User: The target is the halobacterial output domain-containing protein from Halorubrum.

Target sequence: MTDVDRVAVESSAERGREHRDTYDWTATSPSAGVVETVATATGRDPLALPQLYDSVETDALDSLVRASGCGLSVTFGFAGCEVTAESDGTVSVRPLGADDDAEP

Starting antibody Fv, numbered sequentially along each chain: VH: EVQLQESGPSLVKPSQTLSLTCSVTGDSVTDDAWSWIRKFPGNKLEYMGYIKTDGSTNYHPSLKSRISITRDTSKNQYYLQLNSVTTEDTATYYCARGTGDYWGQGTSVTVSS VL: DIVLTQSPATLSVTPGDSVSLSCRASQSVDSFLHWYQQKSHESPRLLIKYASTLVSGIPSRFSGSGSGTDFTLSINSVETEDFGMYFCQQIYSDPLTFGGGTKLEIK

A model of the two together, with the target as the first chain:
Amino acid sequence: MTDVDRVAVESSAERGREHRDTYDWTATSPSAGVVETVATATGRDPLALPQLYDSVETDALDSLVRASGCGLSVTFGFAGCEVTAESDGTVSVRPLGADDDAEP
Amino acid sequence: EVQLQESGPSLVKPSQTLSLTCSVTGDSVTDDAWSWIRKFPGNKLEYMGYIKTDGSTNYHPSLKSRISITRDTSKNQYYLQLNSVTTEDTATYYCARGTGDYWGQGTSVTVSS
Amino acid sequence: DIVLTQSPATLSVTPGDSVSLSCRASQSVDSFLHWYQQKSHESPRLLIKYASTLVSGIPSRFSGSGSGTDFTLSINSVETEDFGMYFCQQIYSDPLTFGGGTKLEIK
Repeated sequence: MTDVDRVAVESSAERGREHRDTYDWTATSPSAGVVETVATATGRDPLALPQLYDSVETDALDSLVRASGCGLSVTFGFAGCEVTAESDGTVSVRPLGADDDAEP
Repeated sequence: EVQLQESGPSLVKPSQTLSLTCSVTGDSVTDDAWSWIRKFPGNKLEYMGYIKTDGSTNYHPSLKSRISITRDTSKNQYYLQLNSVTTEDTATYYCARGTGDYWGQGTSVTVSS
Repeated sequence: DIVLTQSPATLSVTPGDSVSLSCRASQSVDSFLHWYQQKSHESPRLLIKYASTLVSGIPSRFSGSGSGTDFTLSINSVETEDFGMYFCQQIYSDPLTFGGGTKLEIK
């Protein structure tokens, strides 16, 4: 129980900073969902972010996430965040750790 | 709510510099990308360029030698400077946030001698 | 530059008709395509972002579809306030570009 409690505490703190949205991949591309979720999580317009195609092959991301029935997740770095896109429609965004160290 | 308002001259002579100001309220010019877009007679839209949060700019290649987009964070304004204008620069000029989720009302600029 | 070709250039309809407007890109833009409406003497208004996402406050009779190079804006049961110009815009790569527009006018 103590190992689970320690993991839960760190996971809870990490999840407390995580931003998450859900999409219907038949209506929205995974690439578009990624950009929109990161824009919301960072409070920025999409043009204020790096171009997504510099971080991932967007057609490949879209095809993989859309083609899978369940259980697929793709995780990559984008715009200073760790981004996970899942076949169930979930996009999760968590800032990478450098910002935590610098904040007063 | 984000609001943008263009200001500047409505008439500029050929070979002069067009200078426009966008005044922004409801958001900071340092927190997003901010753009200039123009609409020519005949309803053709051109995305002229933008300034990003880090102050870097991106310009349409056809304008790169004569365009400058800058900002003043203390006034919450950003600016268009277009050098060496010709009658082909006659257009309605819009400031906009990012790709265009918020637009100013537009300002009509005629380049004529 | 990525060229966006909109068709038709003009579409004449009666209120109540359902219509589709086409935008074709010269190369893939994934889903990084926005749709705007511009009525006379107004600024452009964002309708659809990322090919298919309806912007908050836009009536549900508007919808978007497509990916890659072929995109469609659909208006189910056109209303009198819908007449005006419609533009697509790609935001996939710099320079950002607009289509030439489709004028939706009353028949």

Reply: All structures and binding effects here are computed, not measured.

User: The first step makes light Ser52→Asp and light Leu96→Phe. Ser52 hydrogen-bonds to the backbone of target Ala27, and Leu96 packs against target Leu47. How does the interaction change?

Reply: It is predicted to diminish, and the starting design remains the lead. No reliable pose emerges. Aspartate may suit this acidic target poorly, or phenylalanine may crowd its Leu47.

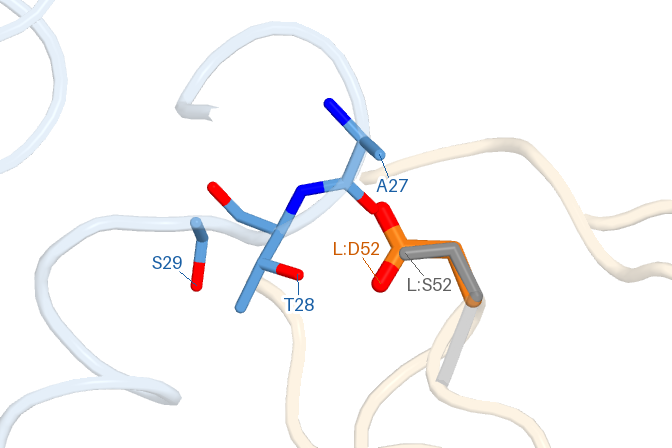
Light Ser52→Asp overlaid on the earlier pose near target Ala27, Thr28 and Ser29, with the old side chain gray, the new one orange and target residues blue. Only one of the repeated predictions is pictured each time, with dashes for its possible hydrogen bonds; the text counts only contacts that most of the models share.

User: Do heavy Thr53→Met and light Leu96→Trp give better affinity? Thr53 grazes target Arg44 and Ala48, while Leu96 meets target Leu47.

Reply: No, predicted affinity is far poorer, with no dependable pose. Both aromatic replacements of light Leu96 accompany losses, suggesting limited room, though neither comes alone.

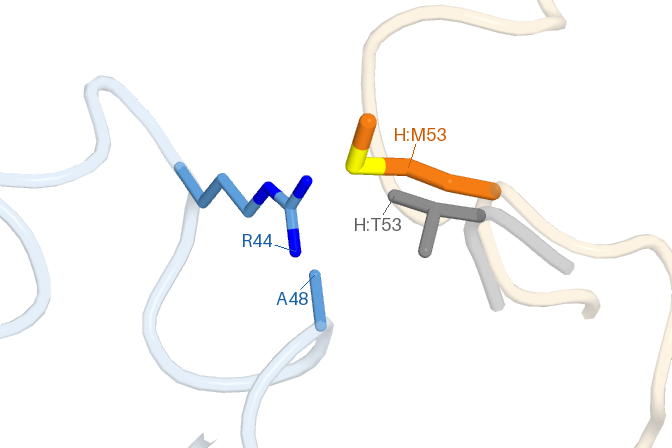
Heavy Thr53→Met beside target Arg44 and Ala48.

User: Where does a variant with heavy Thr99→Tyr, light Thr53→Lys and light Asp94→His stand? The old residues respectively pack against target Leu47, brush Thr28 and hydrogen-bond to Gln51.

Reply: Behind the current lead in predicted binding. Tyr99 packs against target Pro46 instead, Lys53 forms a salt bridge with target Asp21, and His94 finds no lasting partner. The lost contacts may outweigh the bridge.

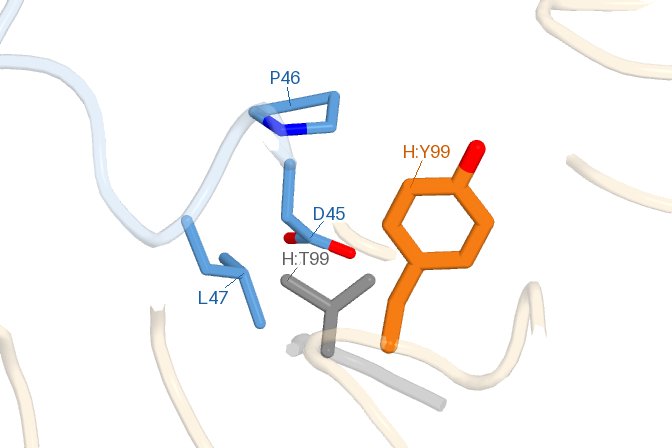
Heavy Thr99→Tyr with target Asp45, Pro46 and Leu47.

User: Light Tyr50, in CDR-L2, lies against Ala32 and Glu36 of a target helix. What is light Tyr50→Lys likely to do?

Reply: Likely diminish binding sharply, and the model cannot place the antibody with confidence. Lysine could in principle pair with target Glu36, but the ring's broad packing surface seems to matter more.

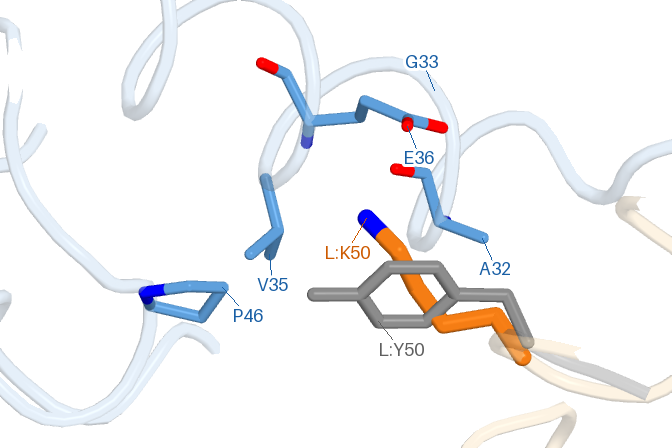
Light Tyr50→Lys overlaid on the earlier pose near target Ala32, Val35, Glu36 and Pro46.

User: How does heavy Thr53→Ile alter the interaction? This CDR-H2 threonine only skims target Arg44 and Ala48.

Reply: The predicted interaction is enhanced, making this the current lead. Ile53 packs against both residues, probably because it keeps threonine's branching while adding nonpolar surface. The pose shifts: heavy Thr99 gains hydrogen bonds to target Asp45, and heavy Asp32 packs against target Arg44. Light Ser31 and Ser52 lose their bonds to target Ser29 and Ala27.

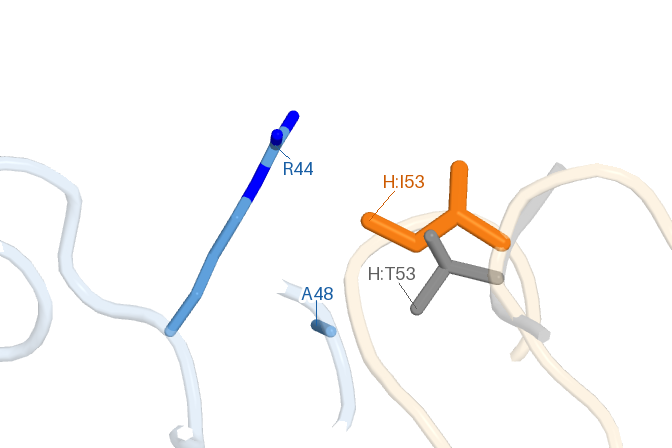
Heavy Thr53→Ile beside target Arg44 and Ala48.

User: Do heavy Gly98→Pro and light Ser56→Thr improve affinity? Gly98, in CDR-H3, lightly touches target Asp45 and Leu47; Ser56 has no regular contact.

Reply: No, computed affinity is much poorer, and the pose is uncertain. Proline is the likelier cause, since it restricts the backbone right beside the target, but the pair is not separated.

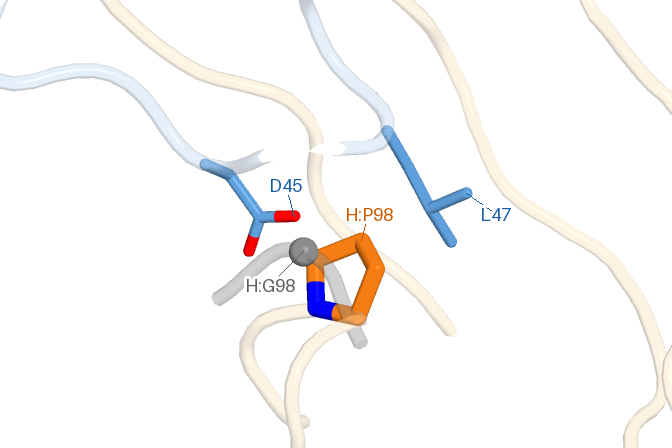
Heavy Gly98→Pro beside target Asp45 and Leu47.

User: Next come heavy Asp31→Ser, heavy Ser56→Lys and light Ser52→Asn. Asp31 grazes target Arg44, Ser56 has no steady partner, and Ser52 now hydrogen-bonds to target Thr28. Where does this variant stand?

Reply: Ahead in predicted binding, so all three carry forward. Asn52 bonds to both target Thr28 and the Ala27 backbone, as an amide's donor and acceptor allow. Ser31 still grazes Arg44, and Lys56 makes no steady contact. The extra bond is a plausible cause, though reduced negative charge could also help.

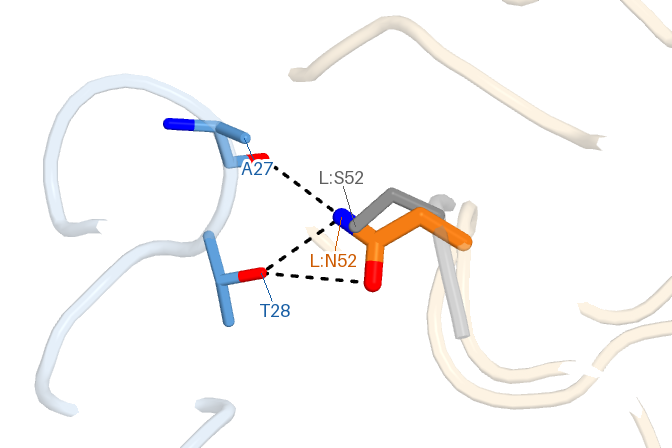
Light Ser52→Asn beside target Ala27 and Thr28.

User: What are heavy Asp32→Glu, light Phe32→Ile and light Asn52→Leu likely to do? Asp32 packs against target Arg44 and Asp45, bonding to the latter's backbone. Phe32 covers target Ala32 and Val35, and Asn52 has its two bonds.

Reply: Likely diminish binding greatly, with no trustworthy pose predicted. Glutamate may overreach, isoleucine offers less surface, and leucine's side chain cannot hydrogen-bond; any could be responsible.

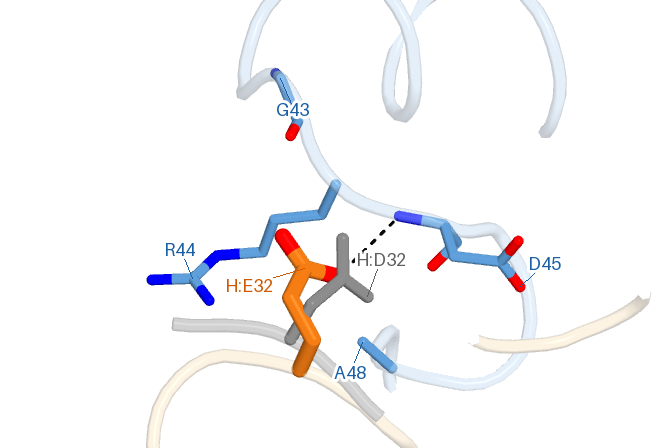
Heavy Asp32→Glu with target Gly43, Arg44, Asp45 and Ala48.

User: Light Tyr92, in CDR-L3, has no consistent target contact. How does light Tyr92→Trp affect the interaction?

Reply: It is diminished in the prediction. Tryptophan makes no steady contact either, so the contacts do not explain the loss.

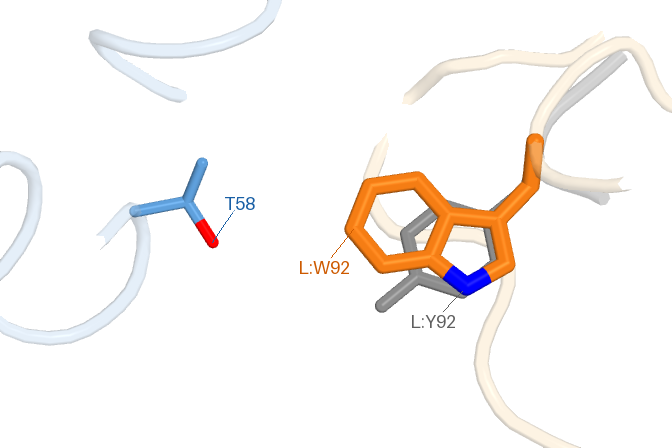
Light Tyr92→Trp near target Thr58.

User: Do heavy Tyr50→Phe, light Tyr50→Glu and light Asn52→Gln give better affinity? The heavy tyrosine packs against target Leu47, the light one against Glu36, and the asparagine bonds to Ala27 and Thr28.

Reply: No, far poorer predicted affinity, without a settled pose. Glutamate removes a ring and puts negative charge near target Glu36, a likely problem, though the other mutations may contribute.

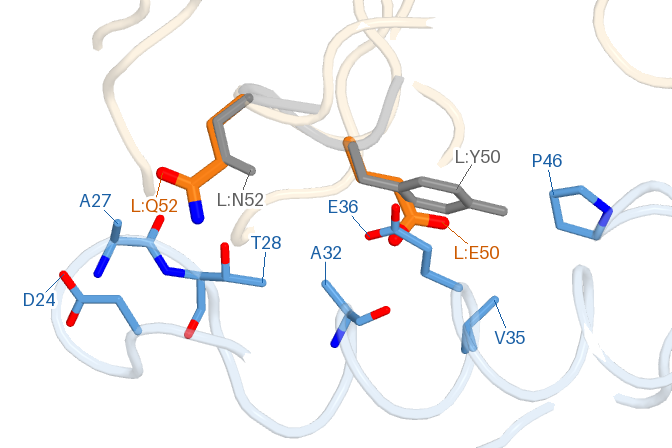
Light Tyr50→Glu and Asn52→Gln overlaid on the earlier pose near target Ala27, Thr28, Ala32 and Glu36.

User: Heavy Ser31 brushes target Arg44, and heavy Asp101 sits near the like-charged target Asp45. Where do heavy Ser31→Asp and Asp101→Ser leave the design?

Reply: Ahead in computed binding, and it becomes the current lead. Ser101 hydrogen-bonds to target Asp45, and the restored Asp31 makes a backbone hydrogen bond with target Arg44. Trading repulsion for a hydroxyl donor probably helps, although the two mutations share the credit.

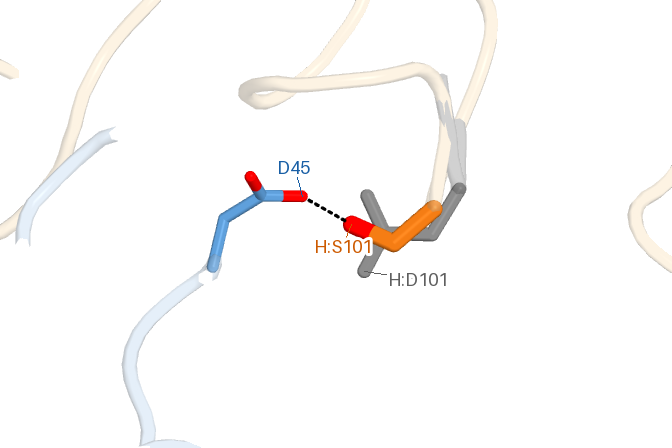
Heavy Asp101→Ser beside target Asp45.

User: What should I expect from heavy Ala33→Pro, Gly98→Asn and Ser101→Ala? Ala33 packs against target Leu47, Gly98 skims Asp45 and Leu47, and Ser101 bonds to Asp45.

Reply: Much weaker predicted binding, and no convincing pose. Alanine removes the hydroxyl, while proline and asparagine may distort or crowd the loops around target Leu47.

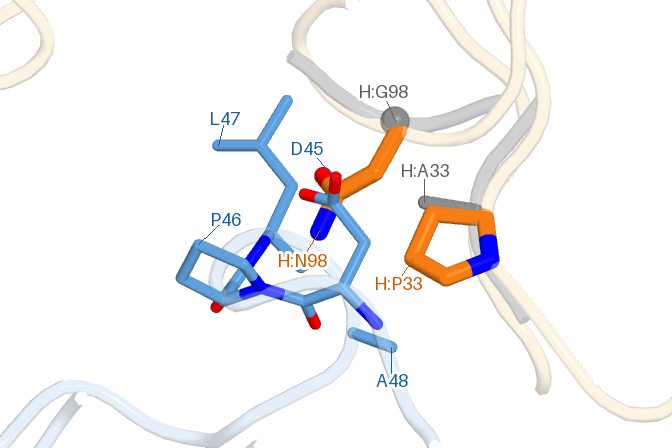
Heavy Gly98→Asn and Ala33→Pro overlaid on the earlier pose near target Asp45, Pro46, Leu47 and Ala48.

User: How do light Phe32→His and Ile91→Thr change the interaction? Phe32 rests on target Ala32 and Val35, and Ile91 on target Pro46.

Reply: The modelled interaction is greatly diminished. His32 keeps only the Ala32 contact, and Thr91 loses its hold on Pro46. Smaller, more polar side chains probably cover this hydrophobic patch poorly.

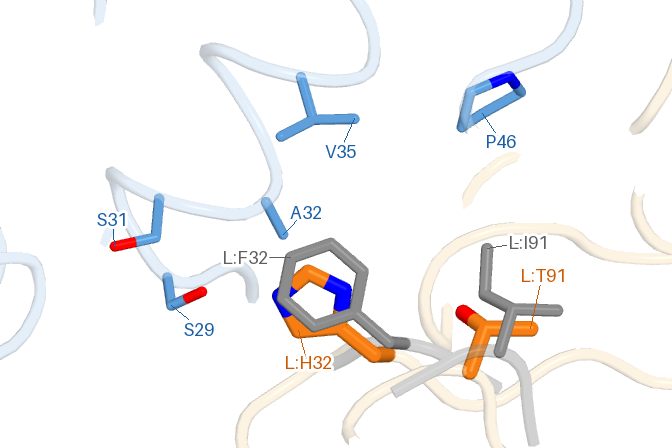
Light Phe32→His and Ile91→Thr with target Ser31, Ala32, Val35 and Pro46.

User: Light Val55, in CDR-L2, has no steady target partner. Does light Val55→Leu improve affinity?

Reply: No, predicted affinity is about equal, and the current lead keeps valine. Leucine also stays clear of the target, as might be expected of a conservative change outside the interface.

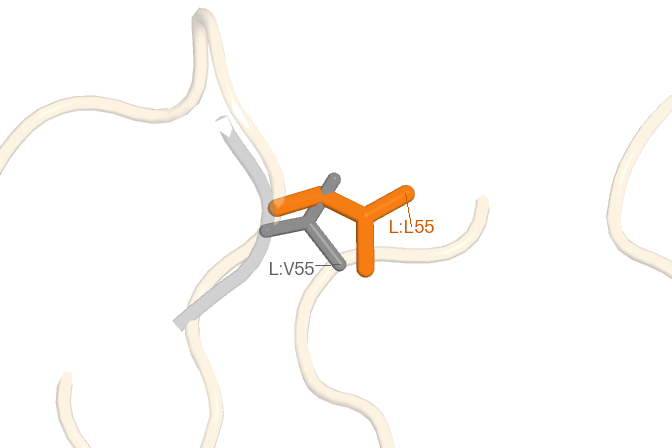
Light Val55→Leu, with no target residue close enough to draw.

User: Where does a variant with heavy Asp32→Ser, heavy Arg97→Tyr and light Tyr50→His stand? Asp32 holds target Arg44 and Asp45, Arg97 grazes Gly43 and Asp45, and Tyr50 packs against Glu36.

Reply: Far behind in predicted binding. The pose moves: His50 contacts target Asp21 and Tyr23 and bonds to Glu36, while Tyr97 packs against target Asp45 and Ala48. However, Ser32 merely brushes Ala48, and heavy Ile53 loses its packing. The new contacts apparently cannot replace the old grip.

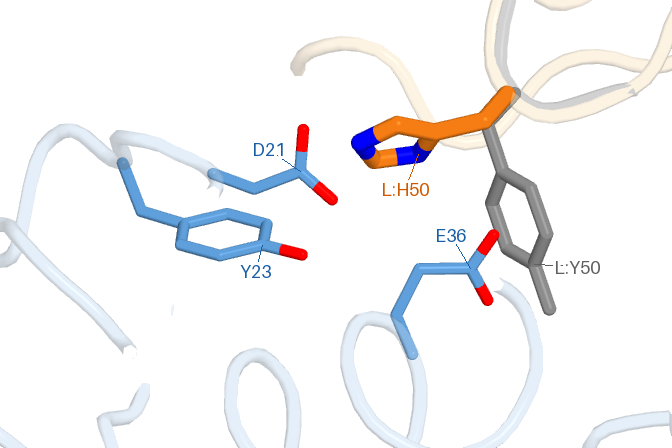
Light Tyr50→His near target Asp21, Tyr23 and Glu36, with the old binder overlaid on the new pose.

User: What are heavy Gly98→Ala and light Ser31→Glu likely to do? Gly98 lightly touches target Asp45 and Leu47, and Ser31 bonds to the backbone of target Ser29.

Reply: Likely diminish binding severely, by the prediction. Ala98 packs against both residues and adds a backbone bond to Asp45, but Glu31 only grazes the target. Light Asn52 loses its bond to target Ala27, and light Thr53 its contacts with target Glu36. Glutamate may displace the light chain, though alanine is not cleared.

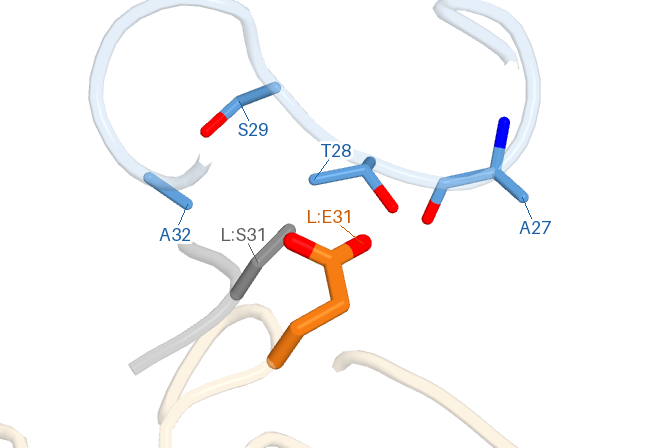
Light Ser31→Glu with target Ala27, Thr28, Ser29 and Ala32.

User: How does light Asn52→Trp alter the interaction? The asparagine bonds to target Thr28 and the Ala27 backbone.

Reply: The predicted interaction is diminished. Trp52 packs against Ala27 but makes neither bond. Although light Ser67 gains a bond to that backbone, the site seems to prefer a compact polar residue.

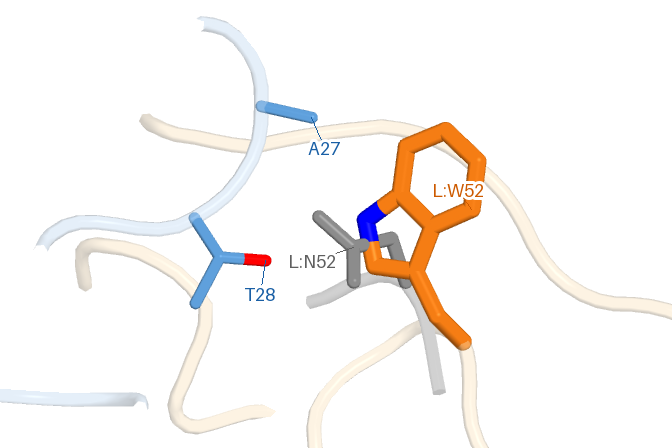
Light Asn52→Trp beside target Ala27 and Thr28.

User: Which design is best overall, and what does this target want?

Reply: The best carries heavy Thr53→Ile, Ser56→Lys and Asp101→Ser, plus light Ser52→Asn. It is predicted to bind far better than the start, with a confidently modelled interface.

Final sequence: VH: EVQLQESGPSLVKPSQTLSLTCSVTGDSVTDDAWSWIRKFPGNKLEYMGYIKIDGKTNYHPSLKSRISITRDTSKNQYYLQLNSVTTEDTATYYCARGTGSYWGQGTSVTVSS VL: DIVLTQSPATLSVTPGDSVSLSCRASQSVDSFLHWYQQKSHESPRLLIKYANTLVSGIPSRFSGSGSGTDFTLSINSVETEDFGMYFCQQIYSDPLTFGGGTKLEIK

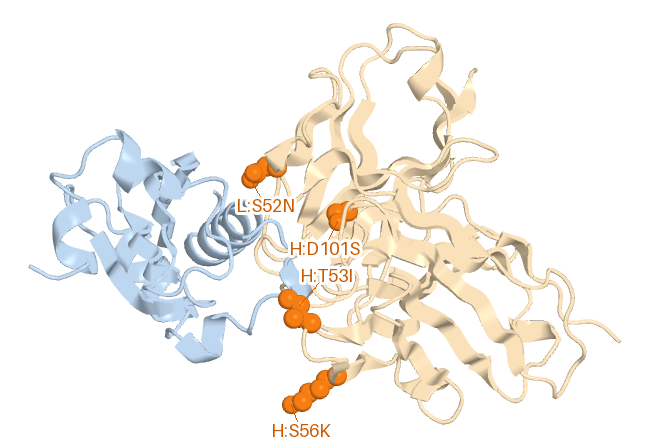
The final complex, with the target pale blue, the binder pale orange and side chains differing from the start as orange spheres.

The predictions favor a close grip on the target's Arg44 to Ala48 stretch. Branched, nonpolar heavy Ile53 covers Arg44 and Ala48, while heavy Asp31 and Asp32 add bonds involving backbone atoms. Target Asp45 suits the hydroxyls of heavy Thr99 and Ser101. Heavy Ala33, Tyr50 and Thr99 surround target Leu47 together with light Leu96, and light Ile91 covers target Pro46.

On the helix bearing target Ala32, Val35 and Glu36, they favor the rings of light Phe32 and Tyr50, with light Thr53 bonding to Glu36. The target's Ala27 to Ser29 loop suits small polar partners such as light Ser31 and Asn52.

The clearest things to avoid, each predicted to weaken binding alone, are lysine at light 50 and tryptophan at light 52 or 92. Evidence from combined mutations also argues against replacing heavy Gly98 or Asp32, putting aromatics at light 96, making light 32 and 91 polar, or placing carboxylates beside target Glu36 and Asp45.